User: The target is a thioredoxin-like fold domain-containing protein from Methanomicrobia, and the binder is a 63-residue minibinder.
Target sequence: MKLSVKVIGTDPPCPRCHRTYELVGELAEELGIDVELEKLVVGTAEAERYGRCVSLRQFAELVGEPMPDISDELARGDAEGLDRKAKPLLERHPDSGLILAPAVVINDELKFFGQVPQKEDLRVALLEARSIEGGEA
Starting binder sequence: QRVFRLSAEERRAYEFYRRIRREQRRRGRPIEFEDLTPEEQALILHFWLLFFPDDVPEDVEVQ

Modelled complex:
Amino acid sequence: MKLSVKVIGTDPPCPRCHRTYELVGELAEELGIDVELEKLVVGTAEAERYGRCVSLRQFAELVGEPMPDISDELARGDAEGLDRKAKPLLERHPDSGLILAPAVVINDELKFFGQVPQKEDLRVALLEARSIEGGEA
Amino acid sequence: QRVFRLSAEERRAYEFYRRIRREQRRRGRPIEFEDLTPEEQALILHFWLLFFPDDVPEDVEVQ
């Protein structure tokens, strides 16, 4: 059974979005899962099916919180530090209806947004989706 | 008309995004991630964390 995976990212792709796309492909190969992988672009109708696409600054404004201070992380190119600083904000507002890249949709269900997923978390999500699609694995 | 005040770093990211979009339109095809330098990749990241294209007017002022 083939899983449907969509990665919502930017055009041109940013490093976080590119890495997320690579991770899905790597895990599909490692797990022997047949994946139909598609890239969607933030702001298009296809991507907005899963939530309103916004920047991190817009997310903070819309949910009424201060923007995380990520200036050092941006200056250093530290995507992991940036994700670590943004994570609490995103976790406090899981049902806002807002999403930001990178996002991962598995079988039409949004699973991750706003951060490069941890590889192990993405592995679990893919294995769970395979189990559901194939019935008993 | 709204005027955005940008740091020098933010202006670099904004101007880079505008340039890359013009280049994509001129060549008629996307620019691939692998064709970008690490500096260019960082500028794309910087842009998308702060801006969404419909929110930034052409007349941007640098701080």
Whether a replacement strengthens, weakens or leaves binding alone is judged by computation, on computed structures; nothing here is measured. Round 1 is L45K. What does L45 do before the change?

Advisor: L45 sits on the binder's helix 2 and packs against C14, R16 and L74 of the target. L45K comes out behind in the prediction, so the starting design stays the best design so far. The model gives K45 no reliable position, so its new contacts can't be read. A likely reason is that a charged lysine suits neither the greasy L74 nor the positively charged R16.

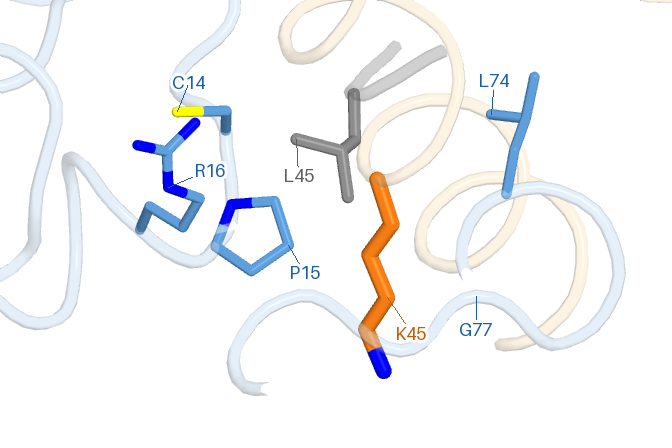
Close-up of L45K, with the old side chain in gray, the new one in orange and target residues C14, P15, R16, L74 and G77 in blue. Each close-up shows one of several predicted models, with close polar atoms joined by dashes; the text counts only contacts that most of the models share.

User: Round 2 makes three replacements at once in the binder: Y17W on helix 1, and L36N and D55V in loops. What do the old residues touch?

Advisor: Y17 only grazes the target's D11, L36 has no lasting contact, and D55 hydrogen-bonds to the target's Q58. Together the three are expected to hurt binding, and none is kept. None of the new side chains is placed with confidence. Valine's side chain can't form the hydrogen bond that D55 makes, which may contribute, but the round can't separate the three effects.

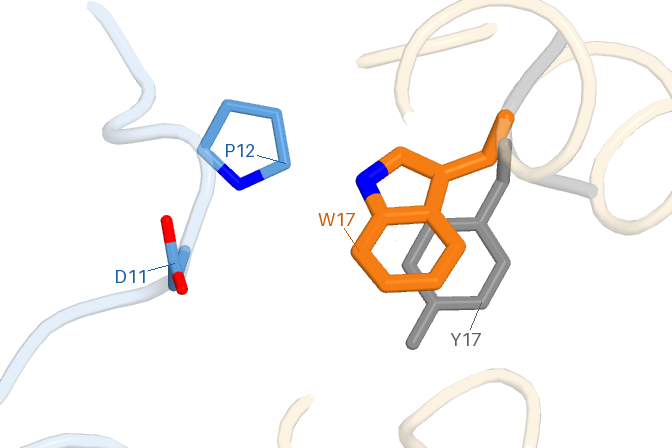
Close-up of Y17W, with target residues D11 and P12.

User: Round 3 is A42R, on the binder's helix 2. Does A42 touch anything?

Advisor: Nothing steady; alanine is too short to reach the target from there. A42R is predicted to stabilize the complex, and it becomes part of the best design so far. R42 now packs against the target's A75, and the binder's D55 gains a salt bridge with R57. The longer side chain probably helps by adding contact where there was none.

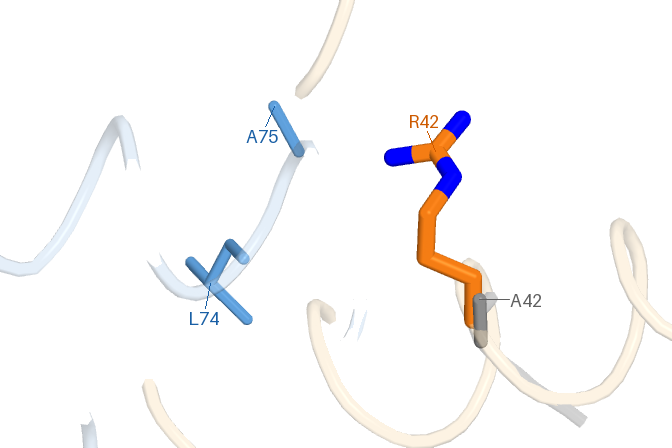
Close-up of A42R, with target residues L74 and A75.

User: Round 4 is F33Y. F33 is in a binder loop, packed against P13, C14, P15 and H18 of the target. What does adding a hydroxyl do?

Advisor: On its own, F33Y is expected to reduce affinity, so F33 stays. Y33 still packs on P13, P15 and H18, but it loses C14, and so does the binder's L45. Those lost contacts may account for the drop, though the change in the model is small and the explanation is tentative.

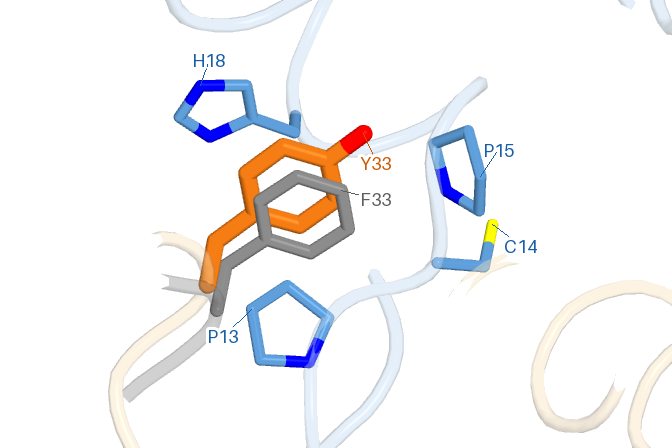
Close-up of F33Y, with target residues P13, C14, P15 and H18.

User: Round 5 combines I20V on helix 1 with I44Y and L49K on helix 2. What is at stake at those three positions?

Advisor: I20 packs on the target's P12, and I44 on P12 and C14. L49 is more buried: it packs on L56, L74 and L82, while its backbone pairs with the backbone of L56 and R57. The combination comes out far behind in the prediction and is dropped. No new side chain has a trustworthy position. The likeliest problem is L49K, which puts a charge among three leucines, but the other two replacements could share the blame.

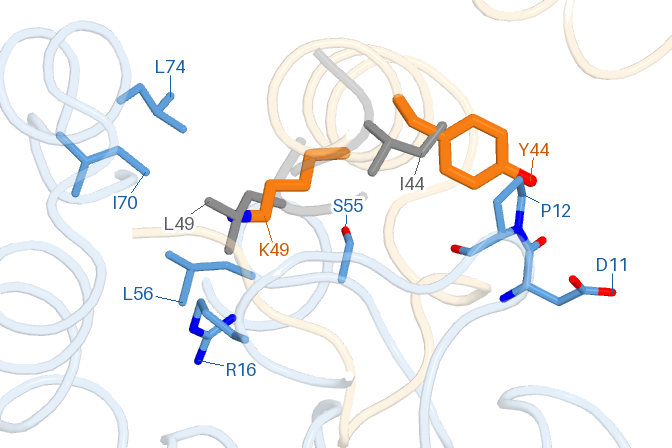
Close-up of L49K and I44Y, laid onto the earlier design's pose, with target residues D11, P12, R16, S55, L56, I70 and L74.

User: Round 6 is Q41Y, L45V and L50F, all on helix 2. What do the originals contribute?

Advisor: Q41 packs on the target's P15. L45 packs on C14, R16, L74 and L82. L50 hydrogen-bonds to R57 through its own backbone. The trio is predicted to be harmful, and the best design so far is unchanged. The new side chains aren't confidently placed, so the contacts don't say which one costs the most. Valine is smaller than leucine and may fill the space at position 45 less well.

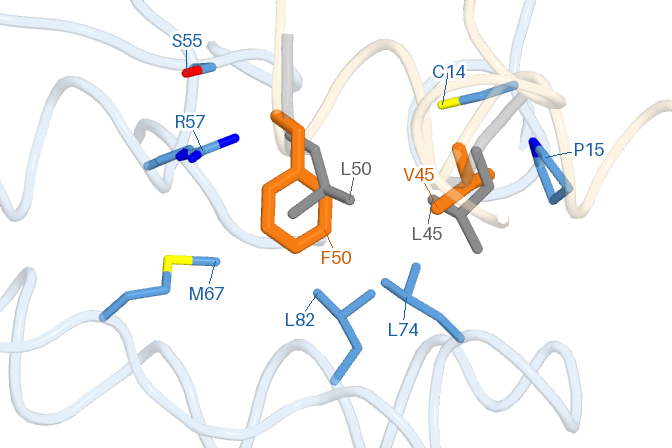
Close-up of L45V and L50F, with target residues C14, P15, S55, R57, M67, L74 and L82.

User: Round 7 brings back F33Y, now with L49M and F52M. F33 and L49 have the contacts you described. What about F52?

Advisor: F52 is in the loop after helix 2, packed against V42, G43, C53, V54 and S55 of the target. This trio comes out ahead in the prediction, and all three replacements are carried forward. Y33 keeps all four of its predecessor's contacts. M49 keeps the backbone pairing and the three leucines, and adds R16 and I70. M52 holds on to V42, C53 and V54. Methionine is flexible as well as greasy, which may let M49 reach more of the pocket. Since F33Y alone fell behind, the gain must depend on its partners or on the combination.

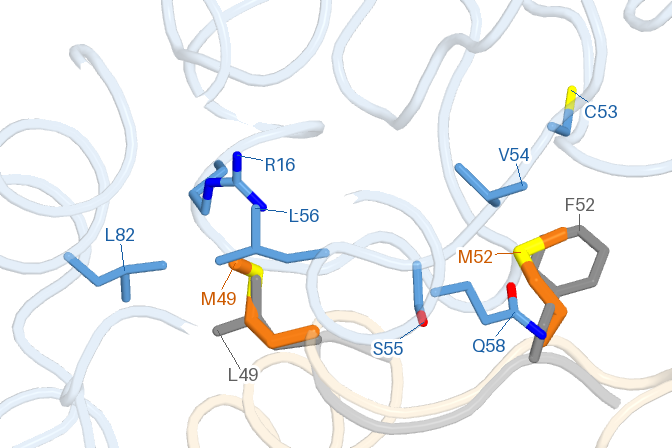
Close-up of L49M and F52M, with target residues R16, C53, V54, S55, L56, Q58 and L82.

User: Round 8 is I44A, L50E and M52G. I44 touches P12 and C14, and M52 touches V42, C53 and V54. And L50?

Advisor: L50 packs on the target's R57, and its backbone hydrogen-bonds to S55 and R57. The three together are predicted to be harmless, with no real change either way, so they aren't adopted. A44 keeps only C14, and G52 has almost no contact left. E50, however, forms a salt bridge with R57. That pairing of opposite charges may offset the lost packing, though the round can't prove it.

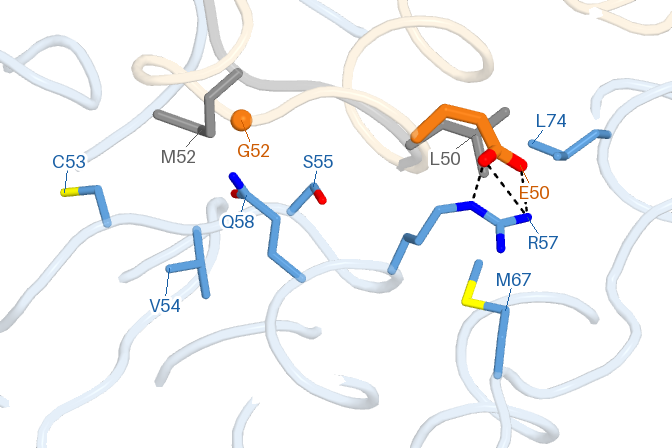
Close-up of M52G and L50E, with target residues C53, V54, S55, R57, Q58, M67 and L74.

User: Round 9 returns to position 45 with L45Y. In the best design so far, L45 packs on R16, G77, A79 and L82 of the target. Does an aromatic ring fit?

Advisor: L45Y is expected to hurt. Y45 does touch R16, A79 and L82, and it gains a hydrogen bond to the target's D83. But the binder's M49 loses R16 and I70, and L50 loses R57. The bulky ring probably disturbs its neighbors by more than its own contacts repay. L45 stays.

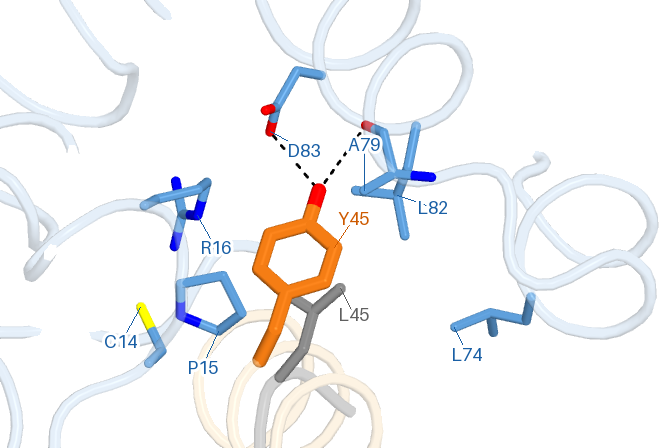
Close-up of L45Y, with target residues C14, P15, R16, L74, A79, L82 and D83.

User: Round 10 is W48N, which swaps a large aromatic on helix 2 for a small polar residue. What does W48 hold?

Advisor: W48 packs on T10 and V42 of the target. W48N is expected to enhance affinity, and it joins the best design so far. N48 keeps T10 and gives up V42. Elsewhere, the binder's Y17 gains a hydrogen bond to the backbone of D11, and L45 gains C14 and P15. A smaller, polar side chain may suit the polar T10 and leave more room for the residues around it.

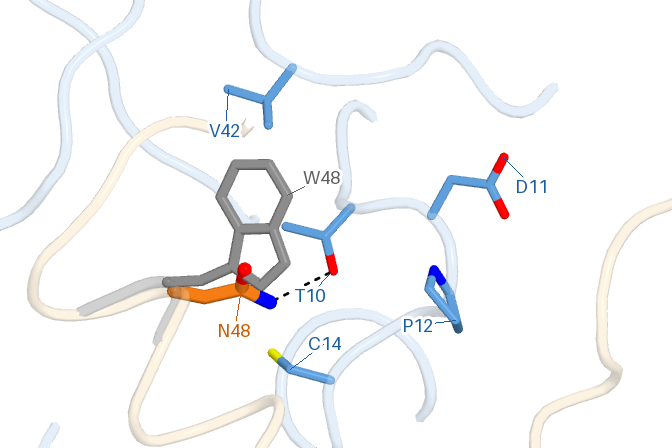
Close-up of W48N, with target residues T10, D11, P12, C14 and V42.

User: Round 11 tests L50F by itself. L50 still packs on R57, with its backbone bonded to S55 and R57. What does the larger side chain bring?

Advisor: L50F leaves predicted binding about where it was, so it isn't adopted here. F50 keeps the old contacts and adds packing on the target's M67 and L74. The ring reaches more greasy surface, yet the prediction doesn't reward it, and the contacts don't explain why.

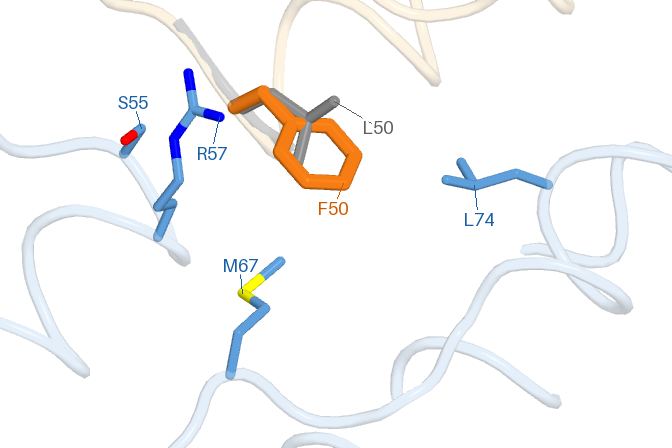
Close-up of L50F, with target residues S55, R57, M67 and L74.

User: Round 12 is V3R, in the loop near the binder's start. Is V3 near the target?

Advisor: It has no steady contact. V3R is predicted to be neutral, and V3 stays. R3 finds no steady contact either, which fits the lack of effect.

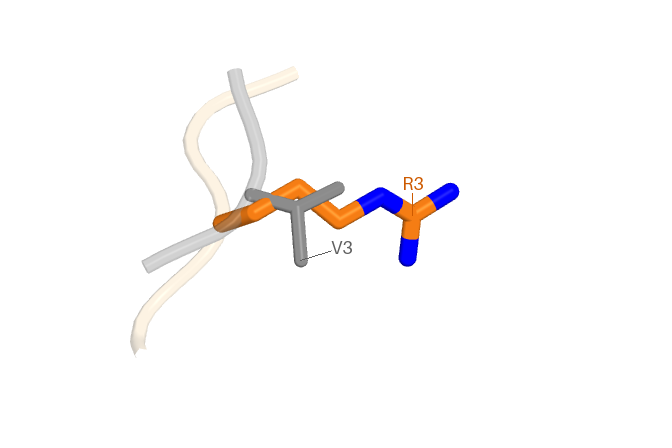
Close-up of V3R, with no target residue close enough to be drawn.

User: Round 13 is E10D on helix 1, with L45G and L50F on helix 2. What do E10 and L45 touch now?

Advisor: E10 forms a salt bridge with the target's R57, and L45 packs on C14, P15, R16, G77 and L82. The trio is predicted to be helpful, and all three replacements are carried forward. D10, one carbon shorter, loses the salt bridge, and G45 only brushes C14 and P15. F50 packs on R57, M67, I70 and L74, and the binder's F4 now reaches R57. Glycine may relieve crowding at position 45 and let F50 settle in. L50F alone made no real difference, so the gain comes from the other two or from the combination.

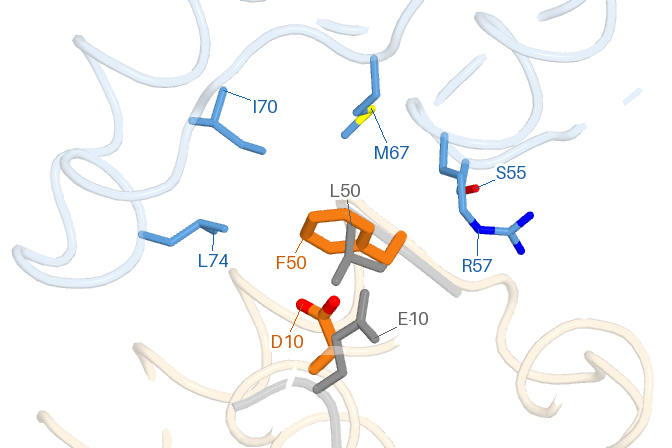
Close-up of L50F and E10D, with target residues S55, R57, M67, I70 and L74.

User: Round 14 is Q24E on helix 1, with Q41R and F50Q on helix 2. Q24 hydrogen-bonds to the target's D11 and packs on P12, while Q41 barely meets P15. Does losing the F50 ring matter?

Advisor: Not measurably in this company: the set comes out level in the prediction and isn't adopted. E24 still packs on P12 but sits near D11, which is also negative. R41 barely meets P15, as before. Q50 loses all of F50's packing and keeps only a backbone hydrogen bond to S55. The lost contacts would suggest a penalty, so they don't explain the tie.

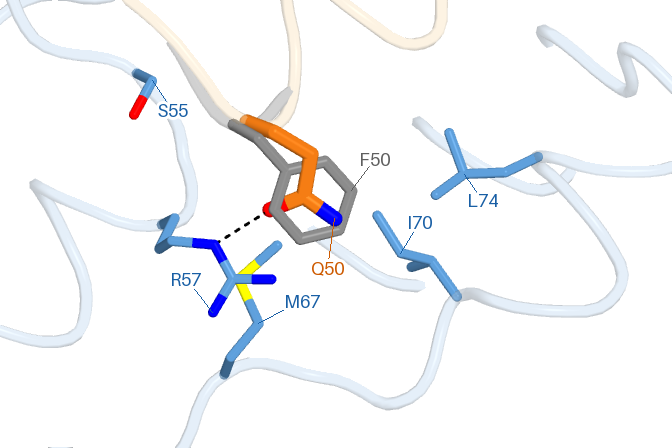
Close-up of F50Q, with target residues S55, R57, M67, I70 and L74.

User: Round 15 is P30K in a loop, G45Y on helix 2 and M52W in the loop after it. P30 touches nothing steadily, G45 barely meets C14 and P15, and M52 packs on V42, C53 and V54. How does the trio fare?

Advisor: It is predicted to destabilize the complex strongly, and nothing is kept. K30 gains a salt bridge with the target's D11, and Y45 packs on R16, L74, A79 and L82. But W52 leaves M52's greasy contacts for Q58, and M49 again loses R16 and I70. The two bulky rings probably displace good packing, and the new salt bridge doesn't make up for it.

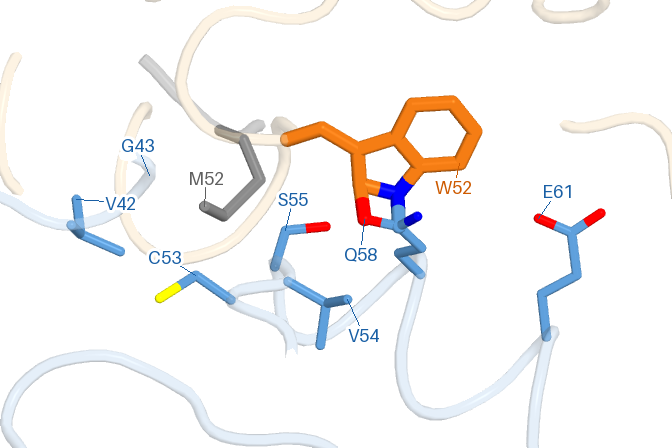
Close-up of M52W, with target residues V42, G43, C53, V54, S55, Q58 and E61.

User: Round 16 is F4Y, in the loop near the binder's start, where F4 packs on the target's R57. What does the hydroxyl change here?

Advisor: F4Y comes out ahead and becomes part of the best design so far. Y4 keeps R57 and adds M67, and the binder's L6 now packs on R57 too. Tyrosine keeps the aromatic ring while tolerating polar surroundings, which may suit a spot beside a charged arginine.

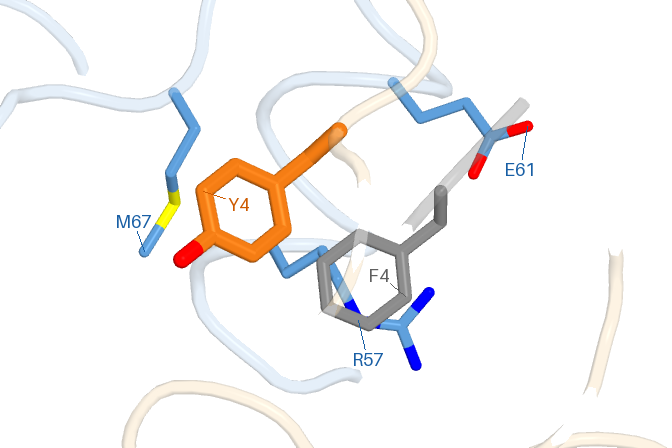
Close-up of F4Y, with target residues R57, E61 and M67.

User: Round 17 is R2Q, F51M and M52L, all in loops. R2 barely meets P66, F51 barely meets S55 and R57, and M52 has its usual three contacts. What happens?

Advisor: The trio is expected to reduce affinity sharply, and it is dropped. Q2 touches nothing steadily, and M51 only grazes S55. L52 packs on T10 and V42 and gains backbone hydrogen bonds with S55, but it loses C53 and V54. Y4 also loses M67, and L6 loses R57. The lost packing may outweigh the new hydrogen bonds, though the round can't isolate any one replacement.

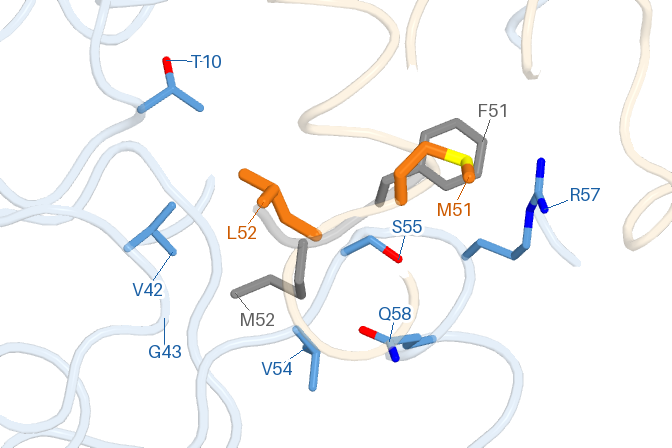
Close-up of M52L and F51M, with target residues T10, V42, G43, V54, S55, R57 and Q58.

User: Which design is best overall?

Advisor: The one from round 16, which carries F4Y, E10D, F33Y, A42R, L45G, W48N, L49M, L50F and F52M. It is predicted to bind far better than the starting design.
Final binder sequence: QRVYRLSAEDRRAYEFYRRIRREQRRRGRPIEYEDLTPEEQRLIGHFNMFFMPDDVPEDVEVQ

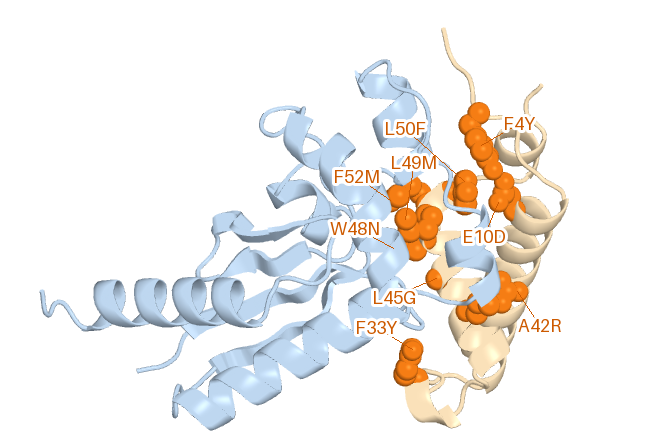
The whole final complex, with the target in pale blue, the binder in pale orange and the side chains that differ from the start as orange spheres.

User: So what does this target want from a binder?

Advisor: The predictions favor a greasy, flexible side chain at position 49, where M49 packs on the target's R16, L56, I70 and L82. Lysine there was part of a steep loss. Position 52 also seems to favor methionine, against V42, C53 and V54. Tryptophan and leucine each appeared in sets that fell far behind, while glycine appeared in one that broke even.

Position 45 calls for restraint. Lysine and tyrosine each lost alone, and glycine was accepted within a winning set. Position 50 is forgiving: phenylalanine packs widely, but glutamate and glutamine appeared in sets that held level.

Three single replacements give the clearest lessons: arginine at 42 to reach the surface around L74, A75 and G77, asparagine at 48 beside T10, and tyrosine at 4 against R57 and M67. Tyrosine at 33 is less certain, since it lost alone and won only in company.

On helix 1, the model keeps I20 against P12, and R21 in a salt bridge with D11. Those contacts look worth preserving, though R21 was never varied. What to avoid is charge among the target's leucines, bulky rings at position 45, and trusting one new salt bridge to pay for lost packing.